The target is a tail terminator protein from Leucobacter, or possibly one domain of it. The binding site is a face of beta strands bordered by loops, and the binder is a 63-residue miniprotein that lays three strands across it. Nothing here is measured in a lab: every structure is computed, and every effect is called from a model's assessment of the interface.

Target sequence: MEAPYEFINAELELIELVRARFGTACGVEVESPRPAEFVHLIRVGGTSRMLTDRPMVTCFVWGATWDDAWSLAAGVKRYFHSLTTLGGVPVYKRVEIGGLAHAPDPVDGSPRYQFTFELRLRGYSAP

Starting binder, our first lead: RRRRRRRRVNNFNKTYRYRIPGGKVVVVNITIIIVRYSDDDDDDDDNDEYEFKITTTVRVEDE

A model of the two together, with the target as the first chain:
Amino acid sequence: MEAPYEFINAELELIELVRARFGTACGVEVESPRPAEFVHLIRVGGTSRMLTDRPMVTCFVWGATWDDAWSLAAGVKRYFHSLTTLGGVPVYKRVEIGGLAHAPDPVDGSPRYQFTFELRLRGYSAP
Amino acid sequence: RRRRRRRRVNNFNKTYRYRIPGGKVVVVNITIIIVRYSDDDDDDDDNDEYEFKITTTVRVEDE
Repeated sequence: MEAPYEFINAELELIELVRARFGTACGVEVESPRPAEFVHLIRVGGTSRMLTDRPMVTCFVWGATWDDAWSLAAGVKRYFHSLTTLGGVPVYKRVEIGGLAHAPDPVDGSPRYQFTFELRLRGYSAP
Repeated sequence: RRRRRRRRVNNFNKTYRYRIPGGKVVVVNITIIIVRYSDDDDDDDDNDEYEFKITTTVRVEDE
């Protein structure tokens, strides 16, 4: 009997990619005070089966202006949809659940876009 | 045999809070509902269709 497969923490790995690639604050919680440019990245579901994890992720992307918010959101979305590995495992499918959508911050109307996607990831054998 | 279109519902809820001046806290609730329609349980099914809805509510509380 083989050891059970484990899955990477896709949420954390994606957050770290945003921070490294775009130099932008990113996290699962909204900071207080919130930076003008910020990516609120949340795993909102997804099932795992045998050798595959299927995280569904929503990103809310703030910018200082609507142009900045669009540019950052589009760039992050494009980058995520180009991924072939994440956290040392293959990404073999990238699914757009919802494209870029106008999503002003309901607290203060700050410029913000939203998109939602699913990745399909291979698990790895735990020691 | 009949078509095996499956319907799976993912319902997600998150509340987060942050402080604002005046001893008040903003409370934000996010609800995200995603419905996936697939022909089978295969992870490689390219025929998946999705519906999704995001609802956000905001209130302000005293600390």

Are the binder mutations D43E and D48N predicted to harm or help the complex? Neither; they are roughly neutral. In the binder's acidic loop, the longer E43 forms salt bridges with the target's R49 and R54, while uncharged N48 gives up one with the target's R120. Gain and loss may cancel, and the starting design stays.

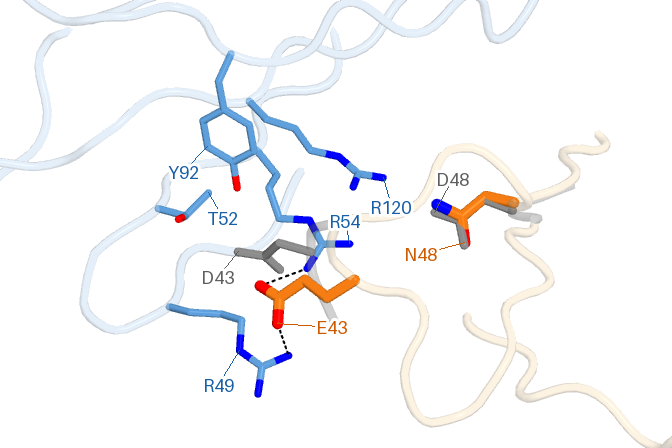
D43E and D48N near the target's R49, R54 and R120, with old side chains gray, new ones orange and target residues blue. Here and below, any dashes link polar atoms that lie close in one sampled model; the description keeps to bonds found in a majority of the models.

Which way does predicted affinity move with I32R and D48E? Sharply downward, and the model cannot place the binder with confidence. I32, on the second strand, rests against the target's T58. Burying a long, charged arginine there seems a likelier problem than lengthening a loop acid, though the two are not tested apart.

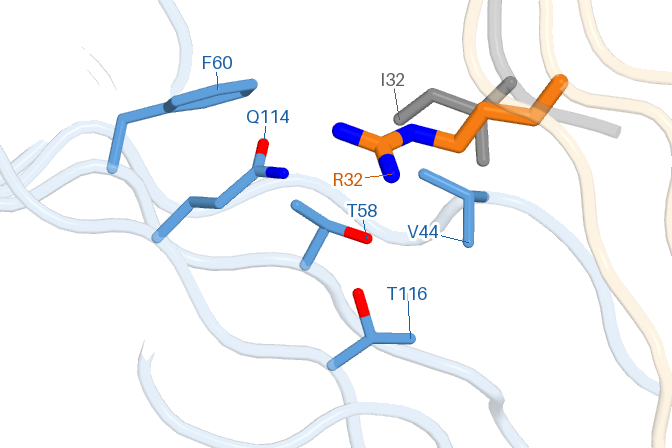
I32R beside the target's V44, T58 and F60.

Do R8Q and N10F reduce the predicted affinity? No, they raise it, and this design becomes the current lead. On the first strand, N10 hydrogen-bonds to the backbone of the target's V44 and touches M56. F10 trades that bond for packing across the target's G45, G46, T47 and M56. Glycines leave backbone exposed, a plausible bed for a flat ring. Q8 only grazes the target's T47, but the binder's R36 also gains contacts, so the ring cannot take sole credit.

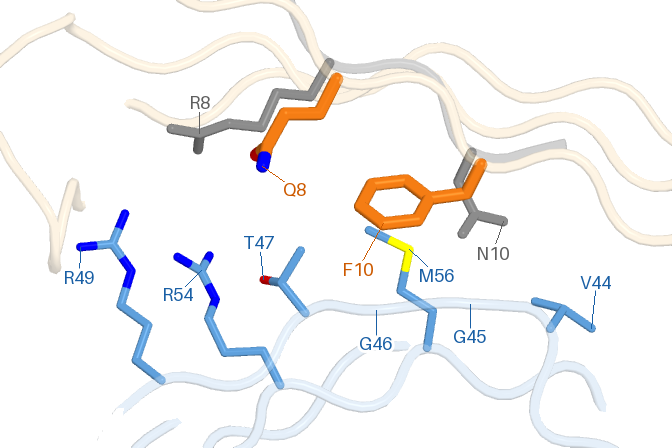
N10F and R8Q by the target's G45, G46, T47 and M56.

Should we expect harm or help from R1Q, D43E and V60I? Neither, and the lead stands. Binder positions 1 and 60 make no lasting contact before or after, and either acid at 43 pairs with the target's R49.

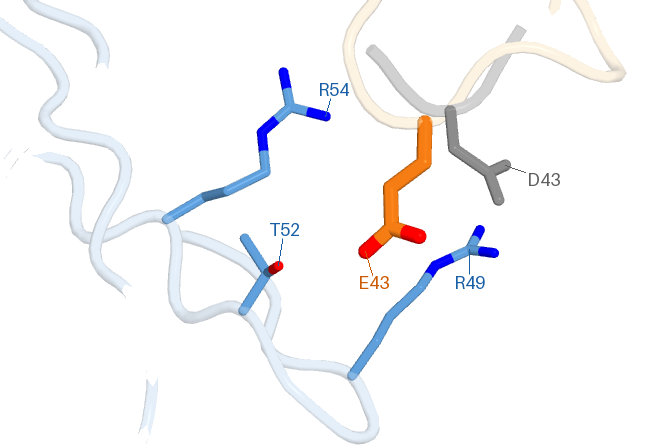
D43E near the target's R49, T52 and R54.

Where does modelled affinity go with Y16F, V26L and T56K? Downward. Without its hydroxyl, the first-strand ring at 16 keeps the target's H40 but loses V30. L26 still meets the target's V107. On the third strand, K56 exchanges packing on the target's P106 for a backbone hydrogen bond to P104, and brings its positive charge near R112. Either that repulsion or the lost packing could be responsible.

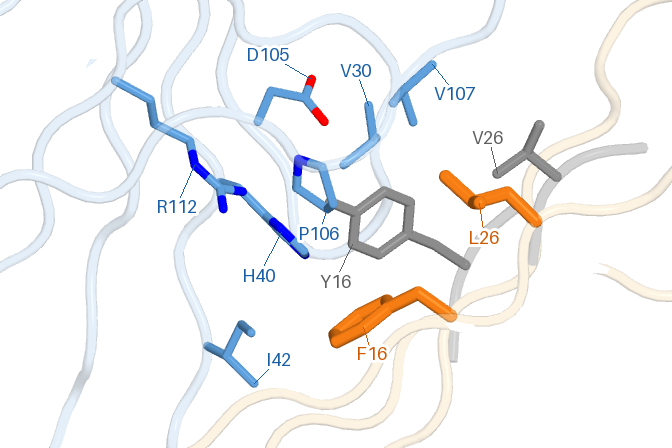
Y16F and V26L among the target's V30, H40 and V107.

Do F10S, Y16K and I54W weaken predicted binding? Yes, greatly. Serine is too small to cover the target's glycine patch, and K16 loses the tyrosine's hold on the target's V30 and H40. On the third strand, W54 keeps the target's F60 and adds a hydrogen bond to Q114, yet any benefit appears outweighed by the removal of two rings.

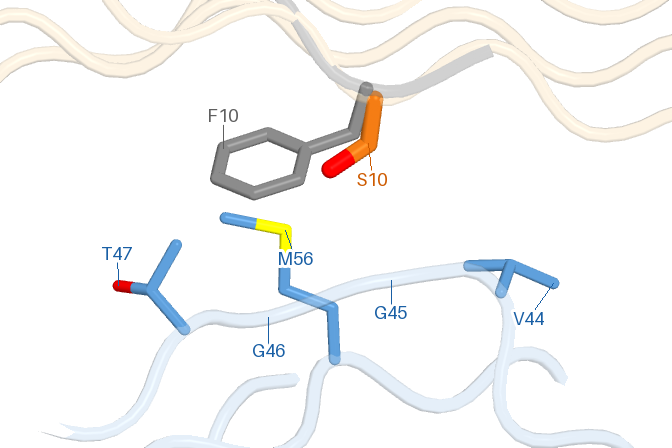
F10S opposite the target's G45, G46, T47 and M56.

Are I30S, I34K and V58T harmful or helpful in the model? Very harmful; no reliable arrangement of the complex emerges. In the lead, the binder's I30 and I34 on the second strand and V58 on the third cover the target's F60, M56 and P106, respectively. Each replacement puts a polar or charged group against a greasy surface, which probably costs water contacts with little in return.

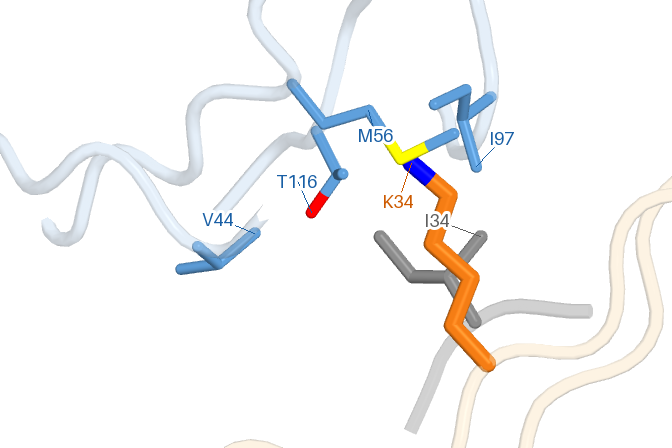
I34K, laid onto the earlier design's pose, near the target's V44, M56 and I97.

In which direction do F10S, E51V and F52N take the computed affinity? Down. S10 again only brushes the glycine patch. On the third strand, N52 retains the target's I97 but loses the phenylalanine's contact with G98, while position 51 stays out of the interface. Lost aromatic packing is the likely cause, at either site or both.

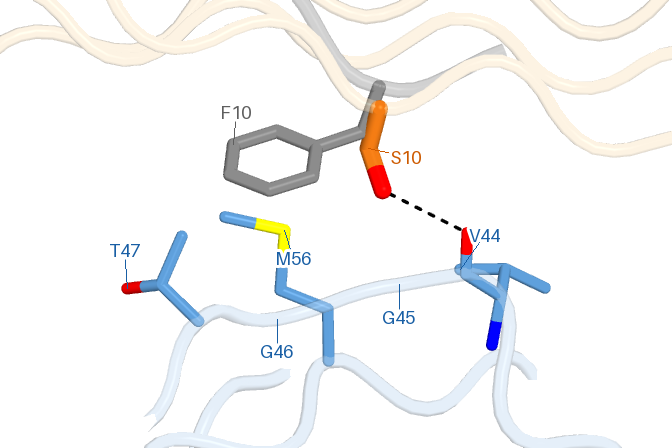
F10S beside the target's V44, G45, G46 and M56.

Do K14H, Y18D and R19H lower the expected affinity? No, it holds about level, and the lead is unchanged. All three lie on the first strand. H14 loses the salt bridge to the target's E29 but hydrogen-bonds to H40 and still packs on I42. D18 swaps the target's V30 for a hydrogen bond to S32. Position 19 binds the target's S32 through its own backbone, which histidine does just as arginine did.

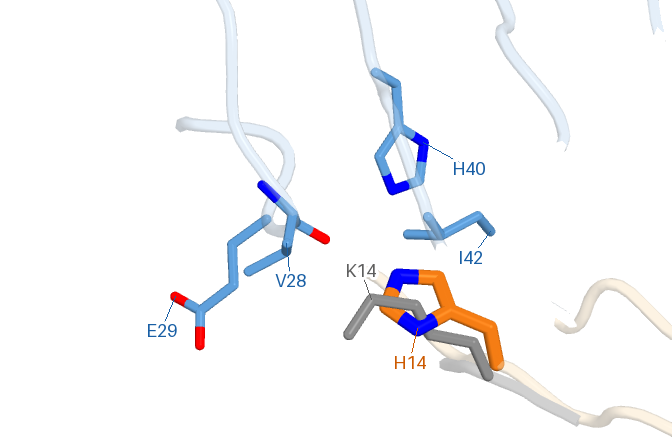
K14H among the target's V28, E29, H40 and I42.

Does the model find F12L, I34L and R36D harmful or helpful? Severely harmful, leaving the binder's placement uncertain. In the lead, F12 covers the target's I42 and V44, I34 meets M56, and R36, on the second strand, pairs with the target's E118. Aspartate would turn that attraction into repulsion, and the leucines may fit their strands less well, but we cannot apportion the loss.

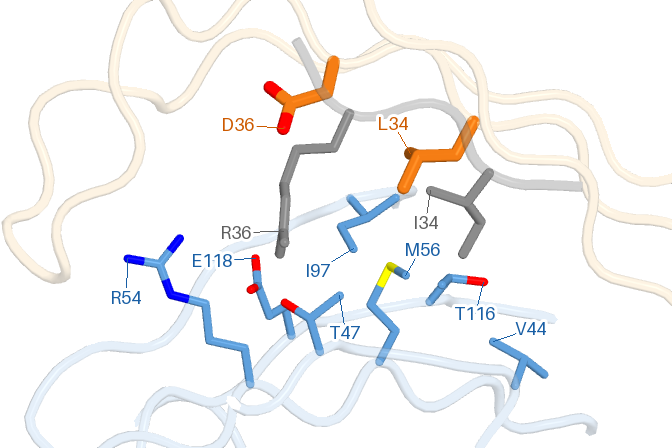
R36D and I34L near the target's R54, M56 and E118.

Which way do R6W, D44Q and I54S shift predicted affinity? Nowhere much, so they are not kept. W6 removes a positive charge near the target's R49 without making a contact, and position 44 remains marginal. S54 gives up packing on the target's F60 but hydrogen-bonds to Q114, suggesting that this position can do without bulk when a polar contact is available.

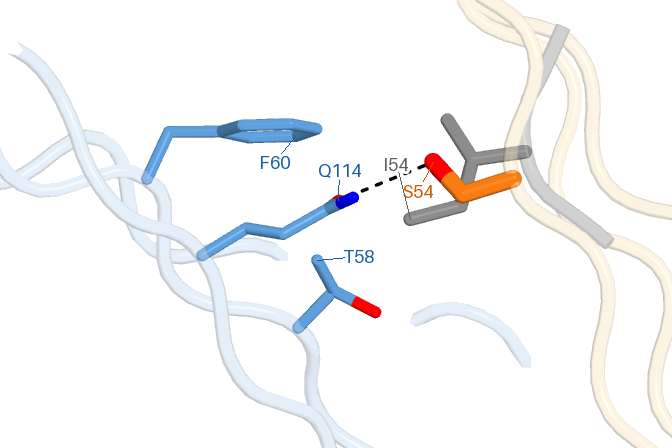
I54S by the target's T58, F60 and Q114.

Do F10Q, Y16V and Y50N reduce modelled affinity? Yes, by a large margin, and the binder shifts on the target. Y50, on the third strand, lies across the target's M56, V95 and I97 and hydrogen-bonds to E118; N50 keeps none of this. Q10 merely skims the target's T47, and V16 moves from V30 and H40 to I42. Removing three rings together probably leaves too little to hold the original position.

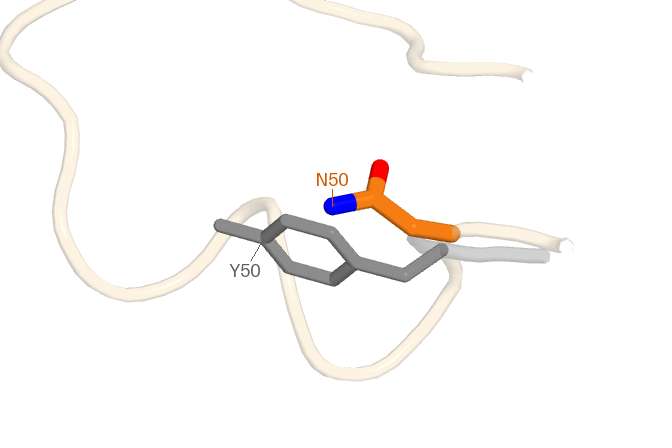
Y50N, with the old binder laid onto the new pose and no target residue close enough to be drawn.

Are R36E, D45V and Y50R expected to harm or help? They harm, and the binder again changes position. E36 loses the arginine's contacts, and V45 makes none. R50 forms a salt bridge with the target's E118, but sits near the like-charged R54 and abandons the tyrosine's packing. A charge pair seems a poor substitute for a ring here.

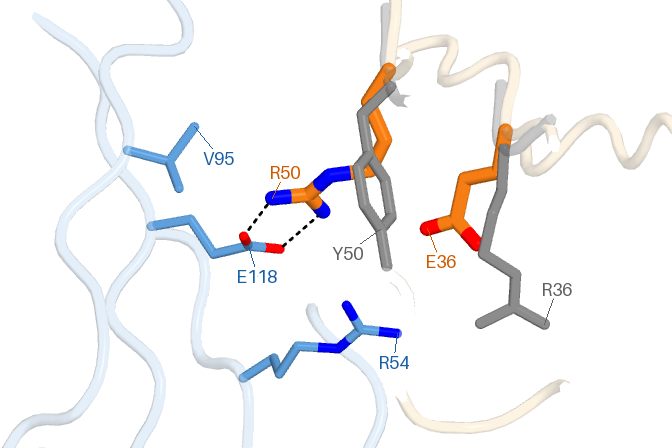
Y50R and R36E near the target's R54, V95 and E118, with the old binder laid onto the new pose.

Where do F10V, Y50E and I54L send the predicted affinity? Downward. V10 loses the glycine patch, and L54 loses the target's F60. E50 finds a salt bridge with the target's R120 but leaves M56, V95 and I97. Neither charge at 50 reproduces the tyrosine's packing, although other mutations accompany both.

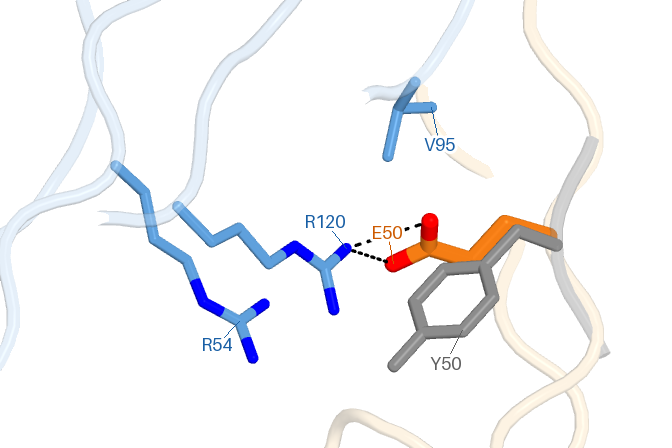
Y50E near the target's R54, V95 and R120, with the old binder laid onto the new pose.

Do Y18Q, R36Q and D48A reduce the computed affinity? No, they raise it, giving us a new lead. Q18 leaves the target's V30 but keeps V107, adds S32 and hydrogen-bonds to the backbone of E31. R36 and D48 each had a salt bridge, yet each also sat near a like charge on the target: R54 for the arginine, E118 for the aspartate. Neutral residues may suit this mixed patch better, which would also fit the poorer designs with acids at 36. No mutation here is isolated.

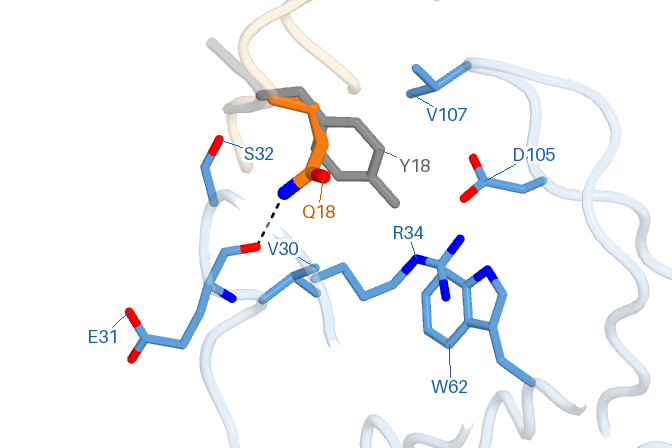
Y18Q beside the target's V30, E31, S32 and V107.

Are Y16F and D45E predicted to be harmful or helpful? Strongly harmful. F16 again loses the target's V30, now touching E29 and H40, and the nearby binder Q18 loses its bond to the target's E31. E45 drops a backbone hydrogen bond to the target's K93. The recurrence hints that the tyrosine hydroxyl helps seat this strand, though the contacts do not explain so large a fall.

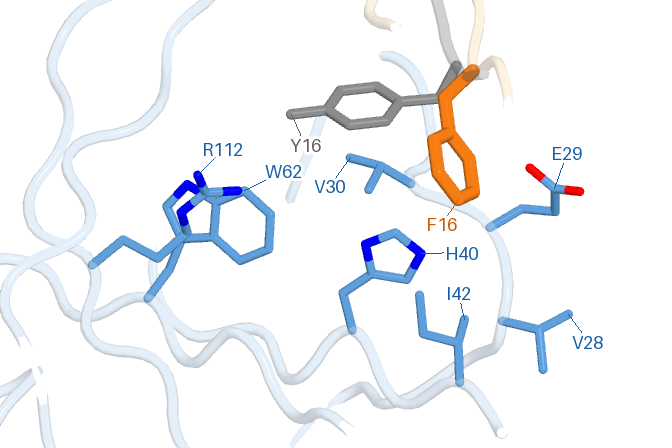
Y16F among the target's E29, V30 and H40.

Which way does expected affinity move with R5L, F12K and D43E? It stays put, as does the lead. Position 5 makes no contact. K12 still packs on the target's I42 and V44, presumably through its hydrocarbon stem, so a ring seems dispensable there. E43 loses the salt bridge with the target's R54 but makes a backbone hydrogen bond to it, at no evident cost.

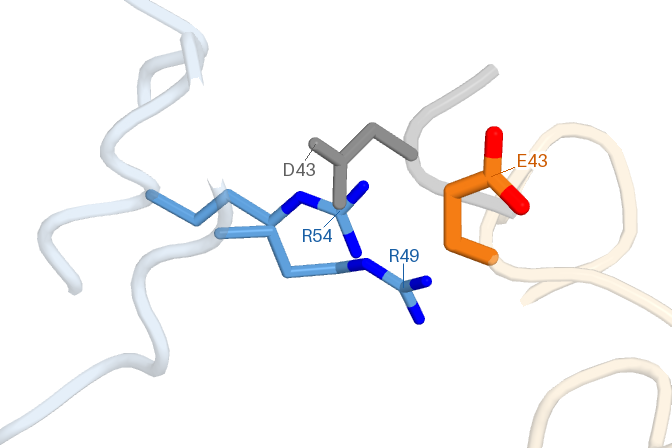
D43E near the target's R49 and R54, with the old binder laid onto the new pose.

The best design overall carries R8Q, N10F, Y18Q, R36Q and D48A. It is predicted to bind far better than the start, with a confidently modelled interface.

Its sequence: RRRRRRRQVFNFNKTYRQRIPGGKVVVVNITIIIVQYSDDDDDDDDNAEYEFKITTTVRVEDE

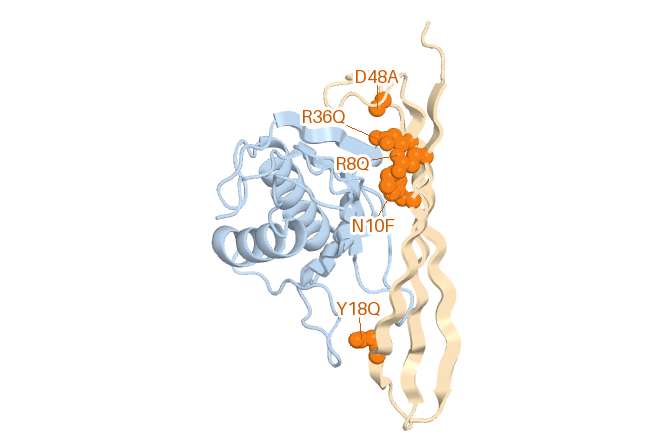
The final complex, with the target pale blue, the binder pale orange and side chains that differ from the start as orange spheres.

So what does this target want? Mostly on the evidence of grouped mutations, the predictions favor three aromatic anchors on the binder: F10 over the target's G45, G46 and M56, Y16 against V30 and H40, and Y50 across M56, V95 and I97, with its hydroxyl toward E118 and R120. Between them they favor hydrophobic packing, with the binder's I30, I32 and I34 covering the target's F60, T58 and M56, and F52 on I97 and G98.

At the edges, the predictions favor glutamine at binder position 18 and neutral residues at 36 and 48. They accept either acid at 43, facing the target's arginines, and some polar replacements at 12, 14, 19 and 54. They argue against shrinking the anchors, dropping the hydroxyl at 16, putting charge into the central isoleucine row, or trading a well-packed ring for a salt bridge.